# Reading a minibinder's interface with CcmL/EutN

The surface this binder covers on the Oceanotoga microcompartment protein CcmL/EutN combines an exposed strand edge, small nonpolar patches and loops rich in charge.

Target sequence: MFKSIGIIETRSIAFGYEIADKLLKDYDVELLQCKTKCPGKFIIIICSDTQNVNDAIISIKRHKNLIGNLLISDAHQKLIDGLKNKFDTYKNGAIGIVESLDIVTGINSLNKILKNNNVNLLKLNPSIMIGGKCYFIINGDLSSVEQAIFGGIDKKRLQTSVIANPDTELISKL

Starting binder, 82 residues: GRAEELYEYLIYSLISYGVDADRSRDGDEDLGYVFQETLEEIREEALEFRDAVLERIRETGDEEIYELAKEEADRMIEEIFN

Computed backbone of the complex, before any changes:
């Protein structure tokens, strides 16, 4: 059984909590994220099979204060784990840092990277405190990291860097 | 200090409103994101947010940061929406 995720953004924190509760009661979904995002947004990320996630998203469409939604079908397990704060351990190789202006672009880009490249996920911050940017850090041999970042994703709203041989002190702070 | 922190908060937040405005205007077809807000709704939110944060900056008493923040926020609003 394949897992999918739904990302829902709202302009209202109160509405966001209400929707999250309704979705949990009406659908057999796991809640991966349910949090505020600066400025004034609220983010809900749910996980289940594709039909159930899609049905959940459809049930709330056209609600007031809804900014938008994204369905990611057959999401990579490392992405799902990362949204639950569960990551791979660095052993060796290069790292790639990807910073996104928004969570939706960031998560979608990460999913594409993970599905198309043999890389590990070391860190995922869906929304930093100021500005609500998303960032993640991948790890693998240099060619895999470079292919993931330069060959596989649309750079719109992204900033990226590759560090071929990261300093161990830098790694210890991840 | 506090005035500079509020200034950074204002600027980074307006960048986020810029992303929303781009999505309202052009969509996000390659991503598959279904966006529902109109440009006018986003503009109204951004203006209300700007005014609220500028007032908090004014309350700090730092007139220099307030004038810089107002000038930059007004410029960003113009770029995003006009």
């Amino acid at each position: 059984m394949f897992k999918s995720i739904g990302i829902i953004e709202t302009r209202s924190i109160a509405f966001g909590y209400e929707i999250a509760d309704k979705l949990l009661k009406d659908y057999d979904v796991e809640l991966l994220q349910c949090k505020t995002k600066c400025p004034g947004k609220f983010i809900i990320i749910i996980c289940s099979d594709t039909q159930n996630v899609n049905d959940a998203i459809i049930s709330i469409k056209r609600h007031k204060n809804l900014i938008g939604n994204l369905l990611i079908s057959d999401a990579h397990q490392k992405l799902i784990d990362g949204l639950k704060n569960k990551f791979d351990t660095y052993k060796n190789g290069a790292i790639g840092i990807v910073e996104s202006l928004d969570i939706v672009t960031g998560i979608n880009s990460l999913n594409k990277i993970l599905k198309n490249n043999n890389v590990n996920l070391l860190k995922l911050n869906p929304s930093i405190m100021i500005g609500g940017k998303c960032y993640f850090i991948i790890n693998g041999d240099l060619s895999s990291v470079e292919q993931a970042i330069f060959g596989g994703i649309d750079k719109k709203r992204l900033q990226t860097s590759v560090i071929a041989n990261p300093d161990t002190e830098l790694i210890s702070k991840l | 200090g506090r005035a500079e922190e509020l200034y950074e908060y204002l600027i980074y937040s307006l960048i986020s409103y810029g992303v929303d405005a781009d999505r309202s205007r052009d969509g996000d077809e390659d991503l598959g994101y279904v966006f529902q807000e109109t440009l006018e709704e986003i503009r109204e939110e951004a203006l209300e947010f700007r005014d609220a944060v500028l007032e908090r900056i004014r309350e700090t008493g730092d007139e220099e940061i307030y004038e810089l923040a107002k000038e930059e926020a007004d410029r960003m609003i113009e770029e995003i929406f006009n």

The binder's first helix lies across the target's P39, K41 and D102, and the loop that follows pairs with the target's backbone at I67 and N69. All structures and outcomes here are computed, so experiments could disagree.

## E8→I/V19→F

Binder E8 grazes target I130, while V19 rests against target L101, D102 and R157. What is the predicted effect of these edits on binding?

Result: Negative. The variant has no reliable pose. A phenyl ring may crowd the space valine fills, but either edit could be responsible.

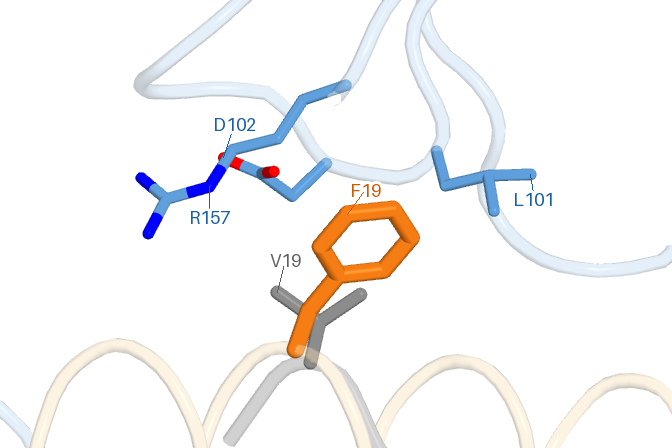
V19→F beside target L101, D102 and R157, with the old side chain gray, the new one orange and target residues blue. In every panel, a dashed line is a polar contact in that particular model; the text follows the consensus of the predictions, so the two can differ.

## S13→L/D28→E/E37→M

Binder S13 touches target P39, D28 pairs with target R157, and E37 meets target I67 and forms a salt bridge with R11. Do these edits tighten or loosen the modelled complex?

Result: They loosen it. The binder's placement becomes uncertain, leaving no contacts to separate the three edits.

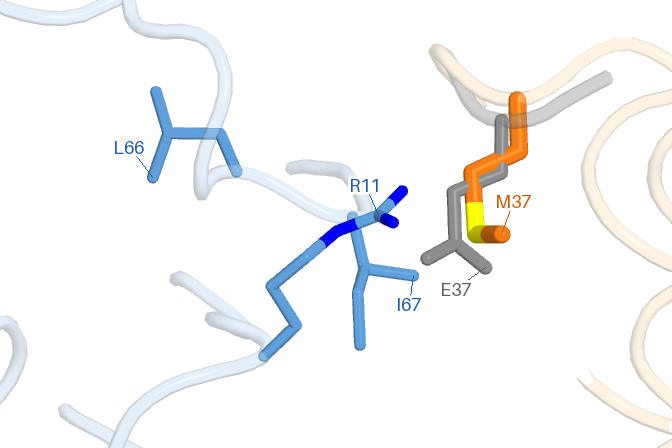
E37→M near target R11, L66 and I67.

## I15→L/V19→K

Binder I15 brushes target L101, and V19 sits against L101, D102 and R157. How do these edits change predicted affinity?

Result: They probably lower it. Again no dependable pose emerges. Position 19 may favor a compact side chain, though it has not been changed alone.

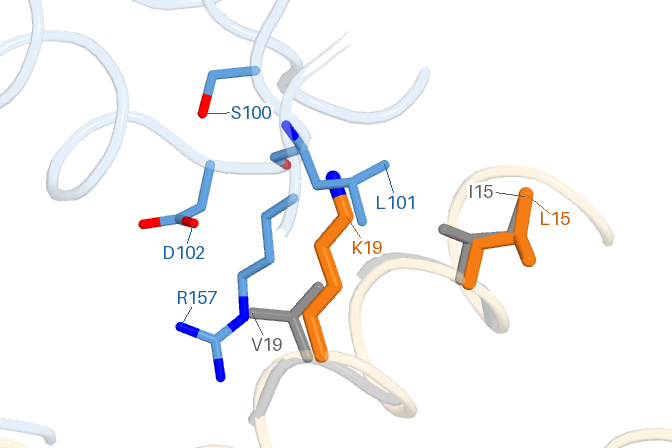
I15→L/V19→K, laid onto the earlier pose, near target L101, D102 and R157.

## F35→M/Q36→Y

Binder F35 leans on target I67; Q36 touches target L66 and hydrogen-bonds to I67, backbone to backbone. Would these edits hurt binding?

Result: No, they are predicted to help, and both carry forward. M35 retains the I67 contact. Y36 keeps glutamine's contacts, spreads onto target R62 and G68, and hydrogen-bonds to N69. The broad ring plausibly covers this strand better, although methionine may contribute.

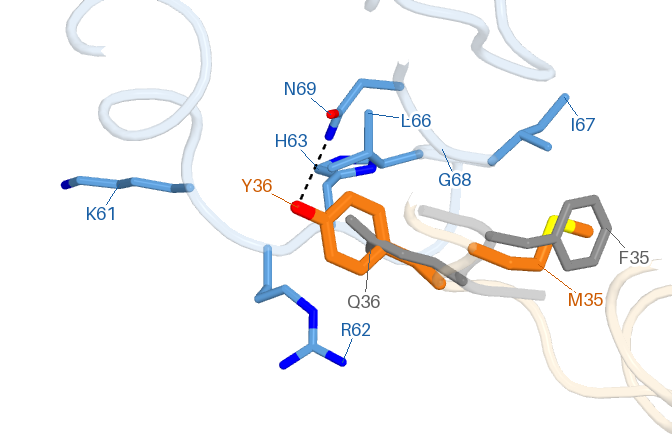
F35→M/Q36→Y beside target R62 and L66 through N69.

## E29→P/L31→K

Binder E29 has no lasting target contact, while L31 lies against target V104 and N108. How does this variant compare with the best design so far in predicted affinity?

Result: It outperforms that design and replaces it. P29 nestles against target D154, K156 and R157, while K31 only skims L70. Binder D22 gains a salt bridge to target K156, and D30 a hydrogen bond to T105. Proline restricts backbone motion and may steady the loop, though the edits act together.

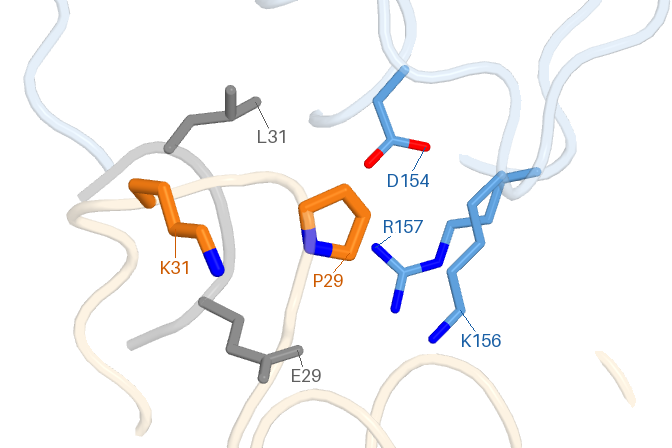
E29→P/L31→K, with the old binder laid onto the new pose, near target D154, K156 and R157.

## S24→A/E37→L

Binder S24 makes no steady contact; E37 touches target I67 and pairs with R11. Do these edits improve, impair or maintain predicted binding?

Result: They likely maintain it and are not kept. A24 stays clear of the target, and L37 retains I67. Binder E45 forms a salt bridge with target R11, perhaps replacing the one lost.

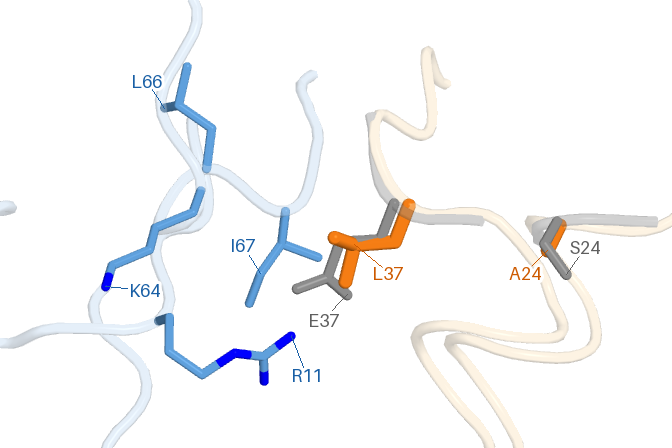
S24→A/E37→L, with target R11, K64, L66 and I67.

## V34→S/F49→V

Binder V34 shares a backbone hydrogen bond with target N69. F49 began against target P39 but now lacks a steady contact. What is the predicted effect on binding?

Result: Strongly negative. No trustworthy pose remains, and the earlier contacts do not explain so large a loss.

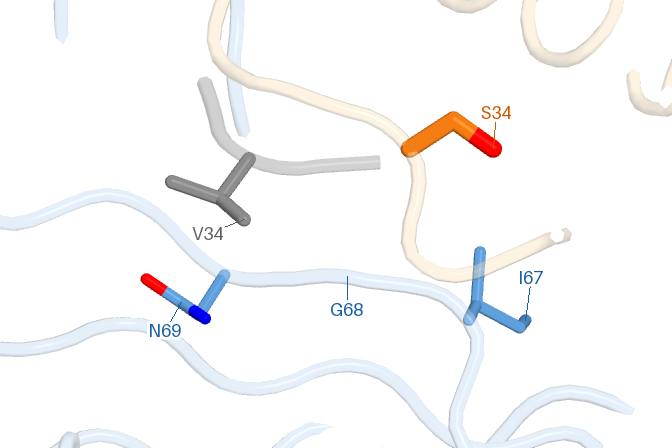
V34→S, laid onto the earlier pose, beside target I67, G68 and N69.

## V34→S/E37→L

Binder V34 bonds to target N69 through its backbone, and E37 contacts target R11 and I67. Does this pair tighten or loosen the modelled complex?

Result: Neither; the design stays as it was. S34 preserves the backbone bond, which needs no particular side chain. L37 touches I67, and binder E45 again pairs with target R11. Serine at 34 is therefore tolerable in this setting.

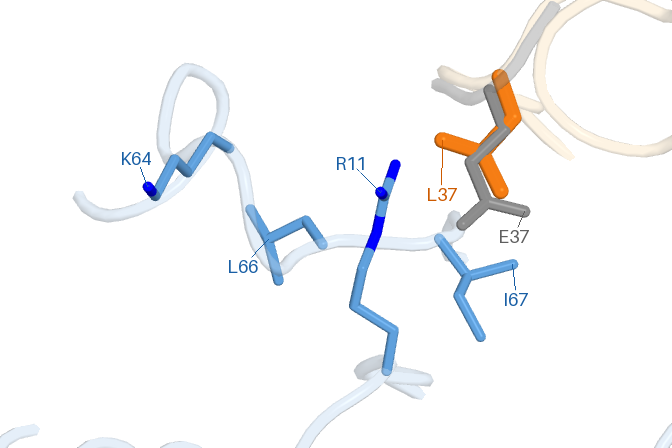
E37→L beside target R11, K64, L66 and I67.

## Y17→A/D28→G/Y36→F

Binder Y17 touches target R11, and D28 pairs with target R157. Y36 covers target R62 and L66 through G68, with hydrogen bonds to R62, I67 and N69. How does predicted affinity respond?

Result: It is probably unchanged, and the edits are set aside. A17 and G28 lose their contacts. F36 gives up the bonds to R62 and N69 but covers the same surface, suggesting that the ring matters more than its hydroxyl.

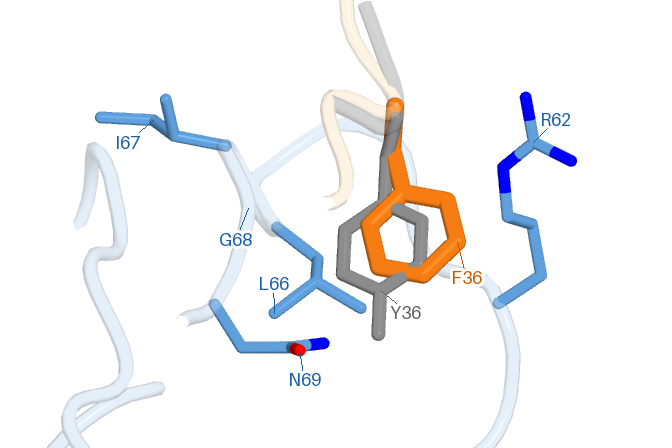
Y36→F against target R62 and L66 through N69.

## S13→A/D20→A/R23→K

Binder S13 touches target P39, and D20 pairs with target R11 and K41. R23 forms salt bridges with target E9 and D102, touches V104 and hydrogen-bonds to T105. Would these edits hurt binding?

Result: Yes, they are predicted to hurt badly. A13 still meets P39, but A20 loses both partners and K23 keeps only D102. Binder S16 also loses its hydrogen bond to target K41. The thinned polar network is the likely cause: alanine has no charge, and lysine cannot bridge as many partners as arginine's broad tip.

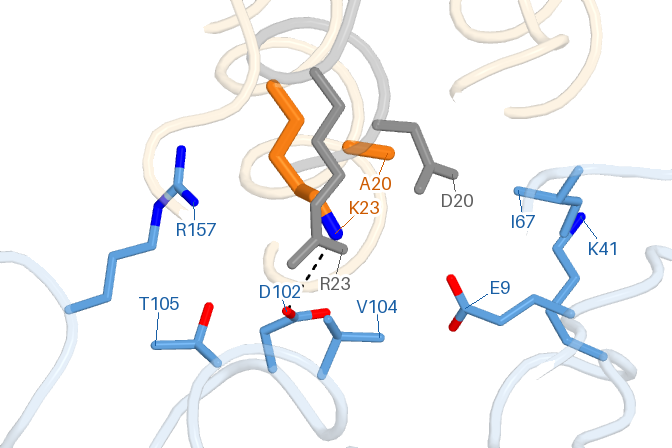
D20→A/R23→K among target E9, K41, D102, V104 and T105.

## G18→A/K31→L

Binder G18 has no steady target contact, and K31 just reaches target L70. How does this variant compare with the best design so far?

Result: Its predicted affinity falls short. A18 remains out of contact. L31 engages target L70, V104 and N108, but binder P29 leaves target D154 and K156, and R23 leaves V104. A small shift in the binder may cost more than leucine gains; which edit drives it is unclear.

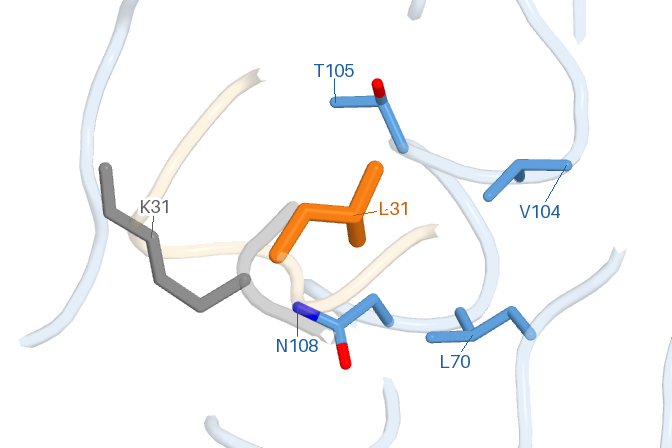
K31→L near target L70, V104, T105 and N108.

## Y36→F/E37→K

Binder Y36 lies along the target's strand and hydrogen-bonds to N69, while E37 contacts target I67 and R11. Do these edits improve, impair or maintain predicted binding?

Result: They likely maintain it and are not adopted. F36 preserves the ring contacts. K37 touches I67 and hydrogen-bonds to the backbone of target K64, while binder E45 pairs with R11. That substitute pairing may be why even a charge reversal is tolerated.

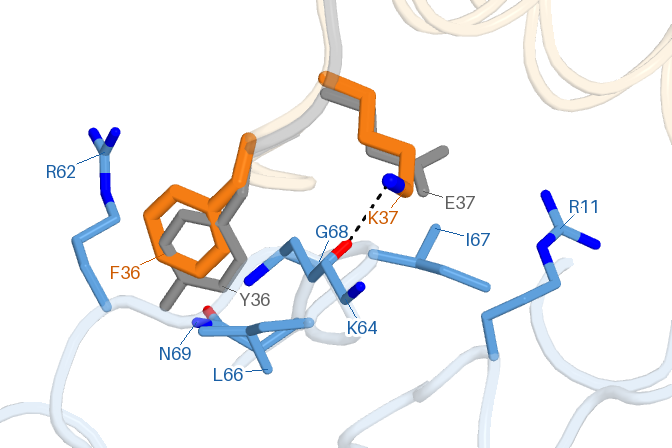
Y36→F/E37→K near target R11, R62, K64, I67 and N69.

## Y9→W/Y12→H

Binder Y9 rests on target C38, and Y12 on target I130 and G131. What is the predicted effect on binding?

Result: Neutral, so both tyrosines stay. W9 lightly meets C38 and P39, while H12 retains I130. These patches seem to accept rings of different sizes.

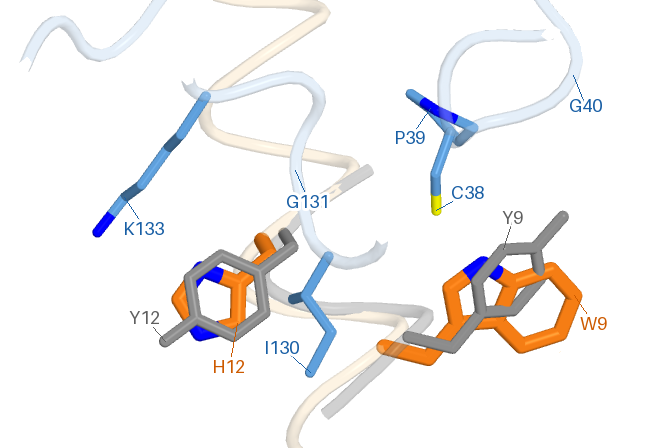
Y9→W/Y12→H near target C38, P39, I130 and G131.

## K31→L/E37→L/F49→V

Binder K31 grazes target L70, E37 contacts target R11 and I67, and F49 has no steady partner. Do these edits tighten or loosen the modelled complex?

Result: They tighten it, and all three carry forward. L31 still only grazes L70, L37 lies against R11 and I67, and V49 meets target P39. Binder E45 takes over the R11 salt bridge, and Y17 shifts to target K41. The nonpolar side chains may fit better together. Each edit has appeared in a neutral or losing variant, so the benefit seems to depend on the combination.

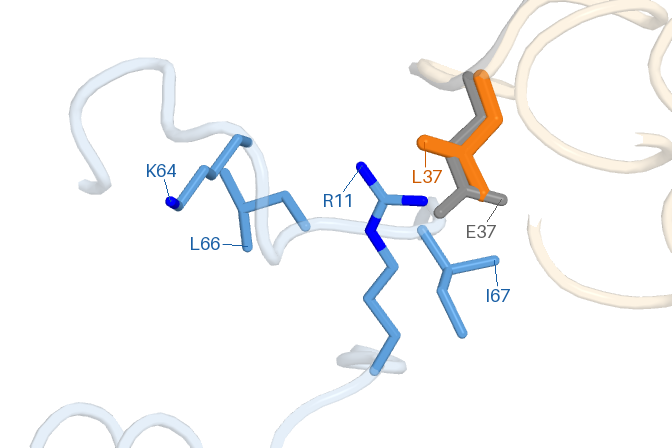
E37→L next to target R11, K64, L66 and I67.

## V19→I/D22→A

Binder V19 touches target D102 and R157, and D22 forms salt bridges with target K156 and R157. How do these edits change predicted affinity?

Result: They probably lower it. I19 keeps only D102, A22 scarcely reaches R157, and binder R23 loses target E9 and V104. Removing an acid beside two basic residues is a plausible cause, though the extra bulk at 19 may also matter.

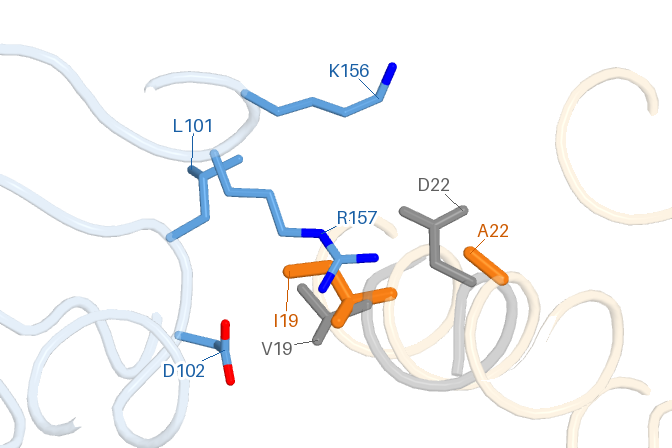
V19→I/D22→A near target L101, D102, K156 and R157.

## What this target wants from a binder

The best design overall carries E29→P/F35→M/Q36→Y/E37→L/F49→V, with position 31 back at its original leucine. Its modelled interface is confident, and it is predicted to bind far better than the start.

Final sequence: GRAEELYEYLIYSLISYGVDADRSRDGDPDLGYVMYLTLEEIREEALEVRDAVLERIRETGDEEIYELAKEEADRMIEEIFN

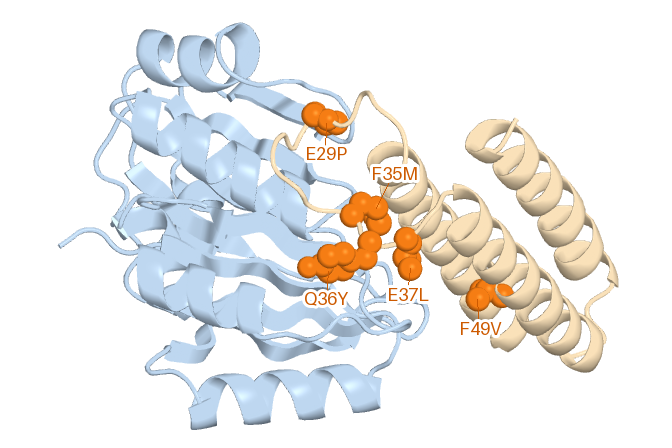
The final complex, with the target pale blue, the binder pale orange and side chains that differ from the start as orange spheres.

The predictions favor a first helix that matches the target's charges: acids at binder 20 and 22 for target K41, K156 and R157, and arginine at 23 for target E9, D102 and T105. Rings at binder 9 and 12 cover the patches around target C38 and I130.

In the loop, they favor proline at 29 against the target's D154, K156 and R157, backbone pairing from 34 and 36 to target N69 and I67, and an aromatic ring at 36. Binder Y33 stays against target G68 through L70, though it is never varied. Position 37 accepts several chemistries when binder E45 pairs with target R11; leucine there is favored together with L31 and V49.

The predictions argue against enlarging binder V19, stripping the acids at 20 and 22, replacing R23 with lysine, or combining V34→S with F49→V. Since every variant changes several residues, these cautions are inferences from combinations.